Mutations in an antibody Fv directed at a bacterial ArsR family transcriptional regulator

Target, an ArsR family transcriptional regulator: MPSTTSQSERLARAFKALSNPNRLRIYQQIKQARVSEMTDSGCKLVDFINSLKVGAPTVSHHIKELVNAGLIRVEKEGKFVTCHLEEDMQWELRAFLDE

Starting Fv, with heavy (HC) and light (LC) chains each numbered sequentially: VH: QVQLVQSGAEVKKPGASVKVSCKAFGYTLTHHPLHWVRQAPGQGLEWVGWILTSSGLTNYAQKFQGRVTMTRDTSISTAYMELSRLRSDDTAVYYCARPQGEFMLFDIWGQGTMVTVSS VL: DIQMTQSPSSVSASVGDRVTIACRASESIGDRLNWYQQRPGKAPQLLIYAASRLQSGVPSRFSGSGSGTDFTLTINSLQPEDFATYYCQQGNYKSSTFGGGTKLEIK

Folding the sequences together gives this model.
Amino acid sequence: MPSTTSQSERLARAFKALSNPNRLRIYQQIKQARVSEMTDSGCKLVDFINSLKVGAPTVSHHIKELVNAGLIRVEKEGKFVTCHLEEDMQWELRAFLDE
Amino acid sequence: QVQLVQSGAEVKKPGASVKVSCKAFGYTLTHHPLHWVRQAPGQGLEWVGWILTSSGLTNYAQKFQGRVTMTRDTSISTAYMELSRLRSDDTAVYYCARPQGEFMLFDIWGQGTMVTVSS
Amino acid sequence: DIQMTQSPSSVSASVGDRVTIACRASESIGDRLNWYQQRPGKAPQLLIYAASRLQSGVPSRFSGSGSGTDFTLTINSLQPEDFATYYCQQGNYKSSTFGGGTKLEIK
């Protein structure tokens, strides 16, 4: 079932989520860590705790905001949480800005 | 391992429609956009448009606006391109292709579907 | 719309030759320029992305250069498997445009 949310609403949610410096840095790190389509590697949530020098609850809150905005997705493998870029949203943001 | 497999060749008359399928293997369809590109016999590559496979949002080249519809069925990992009101100059091989990263490169292509439009 | 002009449209060359193919964009595209090789009856295959970056598995005799509007694909020491058609492609996220192609034929 395709989304019924308008493009303006999706873009606004994404920009609002990225308006925080820590969420922007998290998003940028995930973008930098993604590899070719042959490998869909992501970033472990624990790595953001170290790099941002904030506590785990704060990182988890930022991750939740990015997920809710459709900018990233999370996957659990055992006891680790891995964050991956939502390529459709990244594509939509880039397409909007390239107009 | 990662693979796009397209439906078979089609022969159509002018005025008809054609719907080409593209099934994804080795990755989750909704994790990547999908593009369609065509190539008339002896001619170059022509971009048709893209679909964001999670949301269903589409963007078509102006030349095809009003005649092309791109859809997908995520339950069977398949995308579709339908072209209506076919003309003889729509005769081409139609490819689906998966873009990658910030450089919009197509490193995974389907095998192509020949669509022949003749009276 | 960004138009991509390739030259030459065809070139005849011998094994061992150096071949240069040009691609020009109608407006600046930075380094968002990719090169593809297409053999008859096959889908295109990526050679070079971001103007100059070699795709994994592509022989080092292929190289790309340029930025802005003027780009070049170079094949050093041409091999029999290199006789194919080559396309440049600009890729912004809204749309994409291919050059008209350059057919490389054996002399």
């Amino acid at each position: 079932m395709p989304s019924t949310t308008s493009q303006s609403e999706r873009l606004a949610r994404a920009f609002k989520a990225l308006s925080n410096p820590n969420r922007l840095r998290i998003y940028q790190q995930i973008k930098q860590a993604r590899v070719s389509e042959m490998t869909d590697s992501g970033c472990k949530l624990v790595d953001f705790i170290n790099s941002l020098k904030v506590g785990a609850p704060t990182v988890s809150h930022h991750i939740k905001e990015l997920v809710n905005a459709g900018l990233i997705r999370v996957e659990k493998e055992g006891k680790f949480v891995t964050c991956h870029l939502e390529e459709d949203m990244q594509w939509e943001l880039r397409a909007f800005l390239d107009e | 391992q990662v693979q796009l497999v397209q439906s078979g060749a089609e022969v159509k008359k002018p005025g008809a429609s054609v719907k080409v399928s593209c099934k994804a293997f080795g990755y989750t369809l909704t994790h990547h956009p999908l593009h369609w590109v065509r190539q008339a016999p002896g001619q170059g590559l022509e971009w048709v448009g893209w679909i964001l496979t999670s949301s269903g949002l589409t963007n078509y080249a102006q030349k095809f606006q009003g005649r092309v519809t791109m859809t997908r069925d995520t339950s069977i990992s398949t995308a579709y391109m339908e072209l209506s009101r076919l003309r003889s100059d729509d005769t081409a091989v139609y490819y689906c292709a998966r873009p990658q990263g910030e450089f919009m490169l197509f490193d995974i292509w389907g095998q192509g579907t020949m669509v022949t439009v003749s009276s | 719309d960004i138009q991509m002009t390739q030259s030459p449209s065809s070139v005849s060359a011998s094994v061992g030759d150096r071949v240069t193919i040009a691609c020009r964009a109608s407006e600046s595209i930075g380094d968002r320029l990719n090169w593809y090789q297409q053999r008859p009856g096959k889908a295109p295959q990526l050679l070079i992305y971001a103007a100059s970056r070699l795709q994994s598995g592509v022989p080092s005799r292929f190289s790309g250069s340029g930025s802005g509007t003027d780009f070049t694909l170079t094949i050093n020491s041409l091999q029999p498997e290199d006789f194919a058609t080559y396309y440049c492609q600009q890729g912004n996220y809204k749309s994409s445009t291919f050059g008209g192609g350059t057919k490389l034929e054996i002399k």

All structures and binding effects described here are computed predictions, not measurements.

1. LC lysine 94, which only grazes target Glu99, is mutated to leucine. This mutant is predicted to bind more strongly than the starting design, and it is carried forward. LC Leu94 lies against target Ala95, Asp98 and Glu99, suggesting that a compact nonpolar side chain fits this helix end better than a flexible charged one.

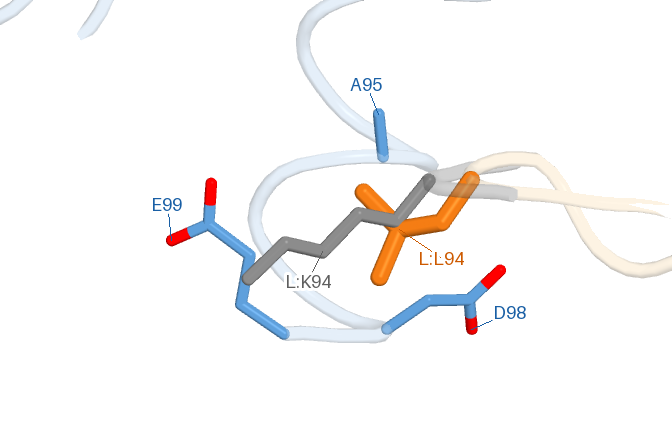
LC lysine 94 to leucine, with the old side chain gray, the new one orange, and target Ala95, Asp98 and Glu99 blue. Dashes in these pictures mark polar contacts in a single prediction; the text follows the consensus of the predictions, so the two can differ.

2. HC leucine 52 becomes lysine and HC serine 54 becomes asparagine. The leucine rests on target Asp88, Trp91 and Glu92, and the serine hydrogen-bonds to Asp88 through both backbone and side chain. The model expects binding to fall sharply, and the pair is discarded. No reliable pose emerges, so disruption of a close fit around target Asp88 is only a conjecture.

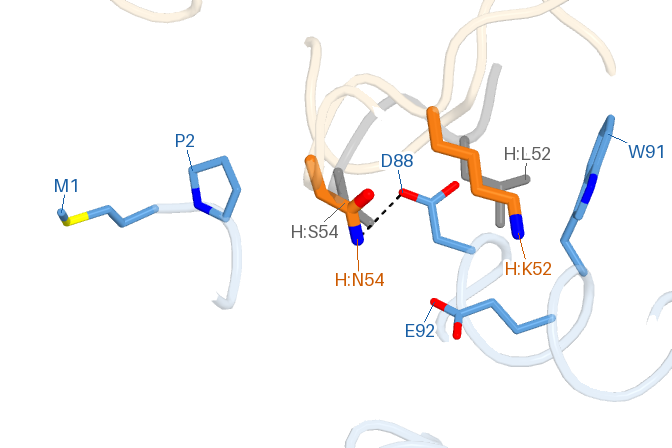
HC leucine 52 to lysine and serine 54 to asparagine, with target Asp88, Trp91 and Glu92.

3. LC tyrosine 93 is mutated to proline. The tyrosine contacts target Trp91, Arg94 and Ala95, and its backbone hydrogen-bonds to Trp91 and Asp98. For this binder, the mutation is predicted to hinder binding, so tyrosine stays. Proline touches target Trp91, Arg94 and Asp98 but makes neither hydrogen bond, which may be the cost in this background.

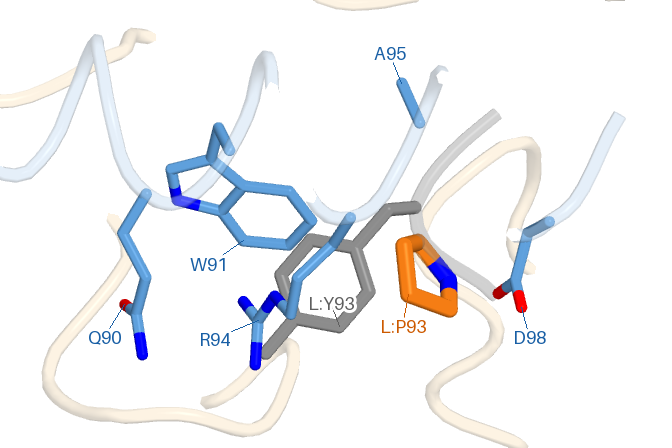
LC tyrosine 93 to proline, with target Trp91, Arg94, Ala95 and Asp98.

4. HC glutamine 100 becomes arginine and HC glycine 101 becomes valine. The glutamine hydrogen-bonds to the backbone of target Met38, while the glycine scarcely reaches target Arg34 and Glu87. Calculations indicate that the pair favors complex formation, and both are kept. HC Arg100 forms a salt bridge with target Asp40, contacts Met38 and bonds to the backbones of Arg34 and Thr39, despite the nearby positive charge of Arg34. HC Val101 meets target Gln90 and Trp91, and its backbone bonds to Glu87. Charge pairing, better packing or both could account for the gain.

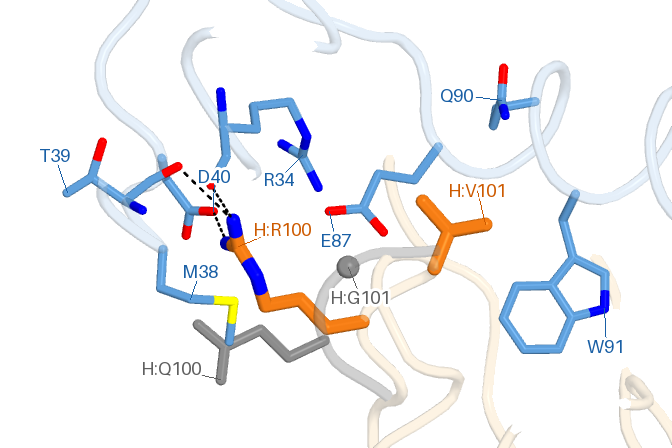
HC glutamine 100 to arginine and glycine 101 to valine, with target Arg34, Asp40, Glu87 and Trp91.

5. LC arginine 32, which has no lasting contact with the target, is mutated to lysine. Evaluated against the best design so far, the predicted effect is neutral, and arginine is retained. Lysine also stays clear of the target, which probably explains the result.

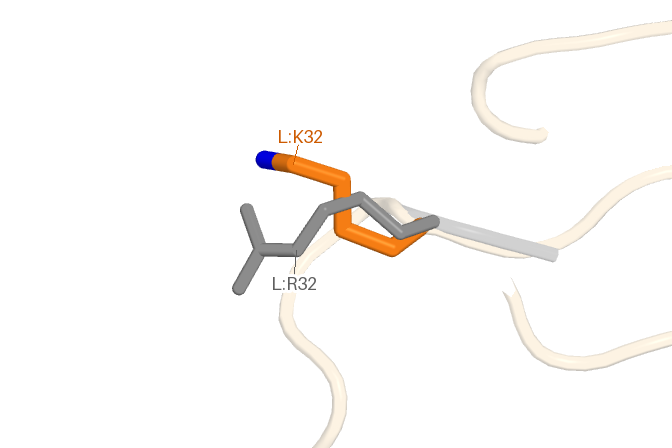
LC arginine 32 to lysine, with no target residue near enough to draw.

6. HC threonine 53 becomes glutamate, HC arginine 100 histidine and HC valine 101 glycine. The threonine backbone bonds to target Asp88, the arginine pairs with Asp40, and the valine touches Gln90 and Trp91. This mutant is expected to bind more weakly than the best design so far, and it is dropped. HC Glu53 preserves the backbone bond, but the histidine merely leans on target Arg34 and the glycine makes little contact. The losses at HC 100 and 101 are the likely cause, although no mutation is isolated.

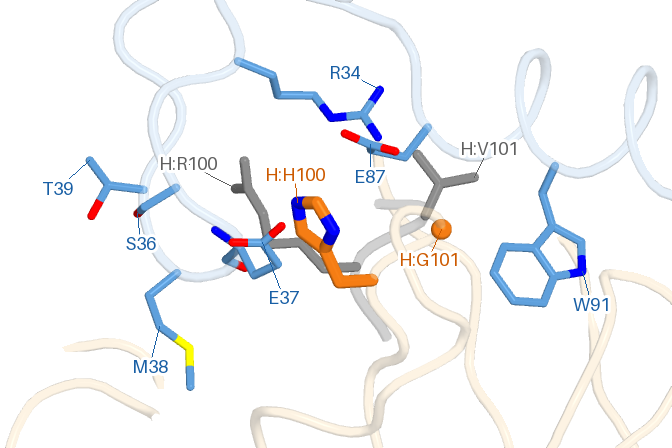
HC arginine 100 to histidine and valine 101 to glycine, with target Arg34, Met38, Glu87 and Trp91.

7. HC proline 99 becomes valine, HC methionine 104 leucine and LC tyrosine 93 proline. Both original HC residues touch target Trp91, the methionine also reaches Arg94, and the tyrosine now lacks a stable contact. The model expects binding to hold, and none is adopted. The HC replacements preserve their contacts, as might be expected of nonpolar exchanges. LC Pro93 meets target Trp91, Arg94 and Ala95, without evident net benefit.

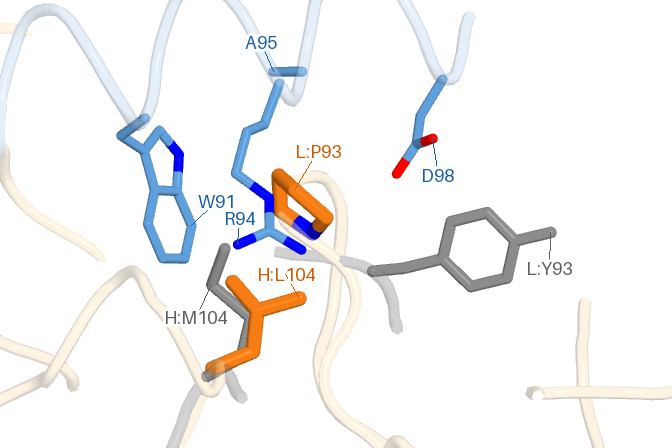
LC tyrosine 93 to proline and HC methionine 104 to leucine near target Trp91 and Arg94, with the old binder overlaid on the new pose.

8. HC glutamate 102 becomes glycine and LC arginine 53 becomes serine. The glutamate lies against target Arg34 and Val35 and forms a salt bridge with Arg34, whereas LC Arg53 only brushes target Val35. For this binder, the pair is predicted to hinder binding and is rejected. The pose shifts, with the glycine hardly touching the target and the serine making no steady contact. Loss of the glutamate's charge and packing is a plausible cause.

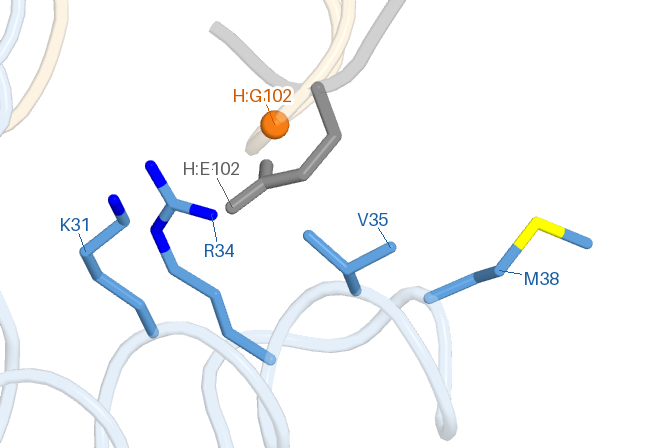
HC glutamate 102 to glycine, with target Lys31, Arg34, Val35 and Met38.

9. HC serine 55, which touches target Arg10, becomes arginine, and HC arginine 100, the partner of target Asp40, becomes aspartate. Calculations indicate that the pair strongly disfavors complex formation, and it is set aside. The pose is too uncertain to assign contacts, but each mutation could bring like charges together.

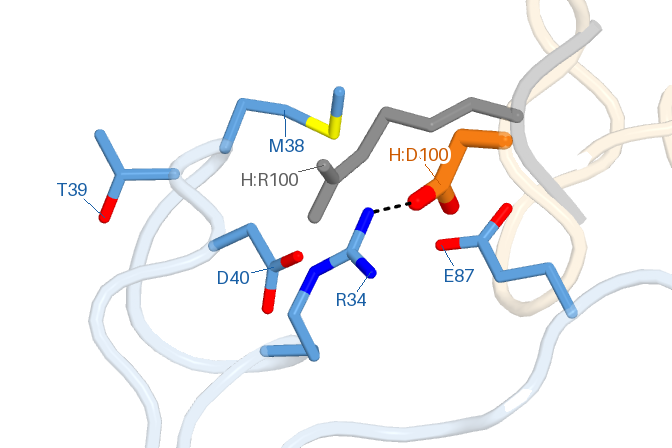
HC arginine 100 to aspartate, with target Arg34, Met38, Thr39 and Asp40.

10. LC tyrosine 93, without a stable contact in the best design so far, is mutated to proline alone. The computed verdict on binding is neutral, and tyrosine remains. Proline contacts target Arg94, Ala95 and Asp98, and its backbone bonds to Trp91. Neighboring LC Asn92 and Leu94 lose contacts, which may cancel these gains.

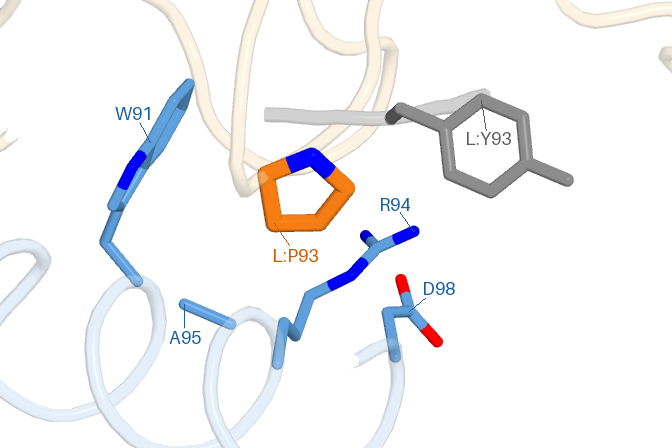
LC tyrosine 93 to proline near target Trp91, Arg94, Ala95 and Asp98, with the old binder overlaid on the new pose.

11. HC serine 55, beside target Arg10, becomes methionine, and HC phenylalanine 103, with no persistent contact, becomes leucine. This mutant is predicted to bind on par with the best design so far, and it is not kept. Methionine touches target Arg10 and Asp88, and leucine skims Trp91, apparently adding too little to matter.

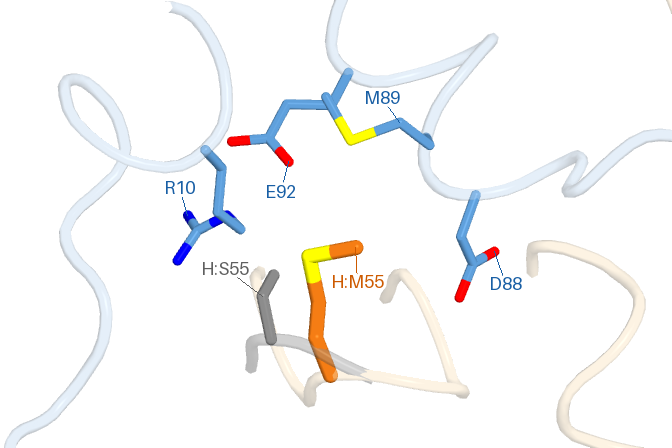
HC serine 55 to methionine, with target Arg10 and Asp88.

12. HC methionine 104, which rests on target Trp91 and Arg94, is mutated to aspartate. The model expects binding to hold, and methionine stays. Aspartate makes only glancing contact with target Arg94, so the methionine's packing seems dispensable.

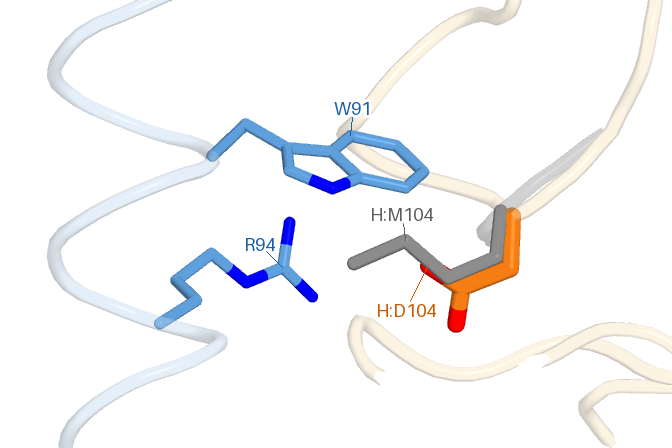
HC methionine 104 to aspartate, with target Trp91 and Arg94.

13. HC serine 54, hydrogen-bonded to target Asp88, becomes proline, and HC serine 55, against target Arg10, becomes arginine. For this binder, the pair is expected to hinder binding and is discarded. Proline, lacking both a hydroxyl and an amide hydrogen, loses the bonds to target Asp88, while HC Arg55 brings positive charge close to target Arg10. Either could be responsible.

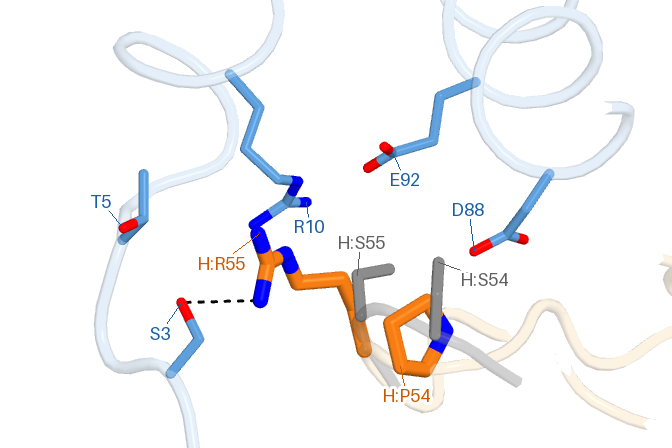
HC serine 54 to proline and serine 55 to arginine, with target Arg10 and Asp88.

14. HC methionine 104 becomes aspartate, LC glycine 91 leucine and LC tyrosine 93 proline. Of the original residues, only the methionine steadily touches the target, at Trp91 and Arg94. Calculations indicate that the combination favors complex formation, and all three are kept. HC Asp104 now forms a salt bridge with target Arg94, LC Leu91 meets target Trp91, and LC Pro93 covers target Trp91, Arg94 and Ala95. Aspartate and proline are each neutral alone in this background, which points to the leucine or to cooperation. Leucine may take over the tryptophan packing that methionine gives up.

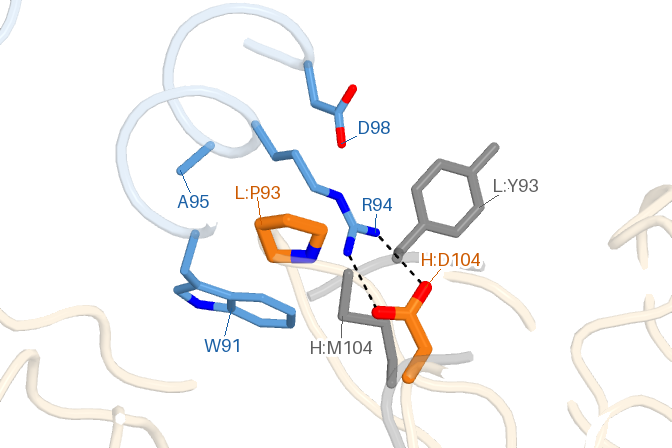
LC tyrosine 93 to proline and HC methionine 104 to aspartate near target Trp91 and Arg94, with the old binder overlaid on the new pose.

15. HC valine 101, against target Glu87, Gln90 and Trp91, becomes alanine, and LC proline 93, against target Trp91, Arg94 and Ala95, returns to tyrosine. The predicted effect on binding is unfavorable, and neither is kept. Alanine retains the valine's backbone bonds but no longer packs against target Glu87, which also loses a hydrogen bond with HC His32. Tyrosine keeps the proline's contacts and adds target Asp98. A looser fit at target Glu87 may be the cause, though the mutations are not separated.

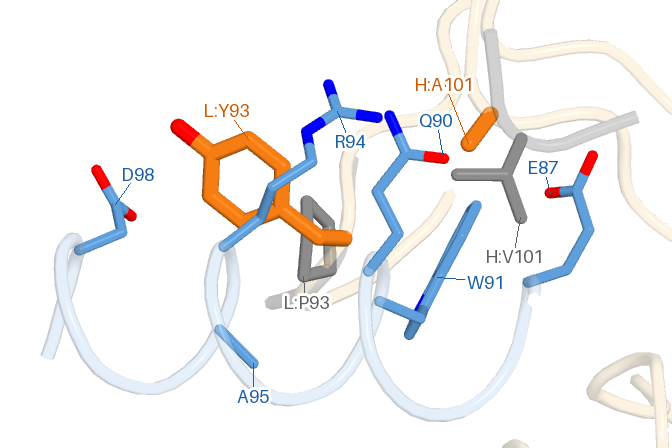
HC valine 101 to alanine and LC proline 93 to tyrosine, with target Glu87, Trp91, Arg94 and Asp98.

The best design overall is mutant 14, carrying HC Arg100, Val101 and Asp104 with LC Leu91, Pro93 and Leu94. It is predicted to bind far better than the starting design, with moderate confidence in the modelled interface.

Final Fv: VH: QVQLVQSGAEVKKPGASVKVSCKAFGYTLTHHPLHWVRQAPGQGLEWVGWILTSSGLTNYAQKFQGRVTMTRDTSISTAYMELSRLRSDDTAVYYCARPRVEFDLFDIWGQGTMVTVSS VL: DIQMTQSPSSVSASVGDRVTIACRASESIGDRLNWYQQRPGKAPQLLIYAASRLQSGVPSRFSGSGSGTDFTLTINSLQPEDFATYYCQQLNPLSSTFGGGTKLEIK

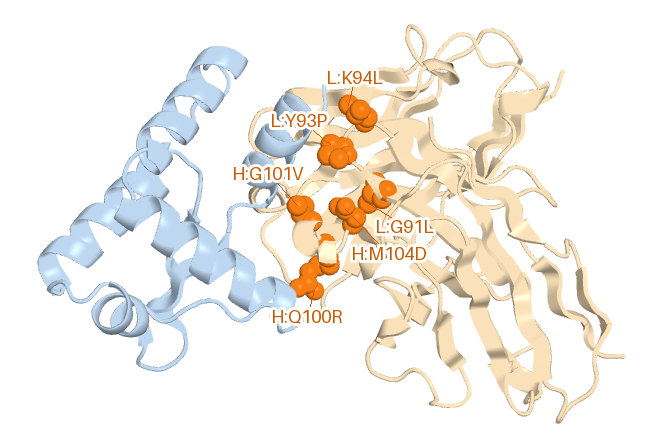
The final complex, with the target pale blue, the binder pale orange and side chains that differ from the start as orange spheres.

The predictions favor surrounding target Trp91 with nonpolar side chains, here HC Pro33, Trp50, Leu52 and Val101 and LC Leu91 and Pro93, with leucine at LC 94 farther along the target helix. Around this core they favor complementary polar groups: HC Ser54 at target Asp88, HC Arg100 at target Asp40, and HC Glu102 near target Arg34 and Gln90. HC Asp104, facing target Arg94, and LC Pro93 appear in an improved design only together with LC Leu91. Judging from combined mutations, the predictions disfavor disturbing HC 52 and 54, placing arginine at HC 55 beside target Arg10, replacing HC Arg100 with histidine or aspartate, and shrinking HC 101 or 102.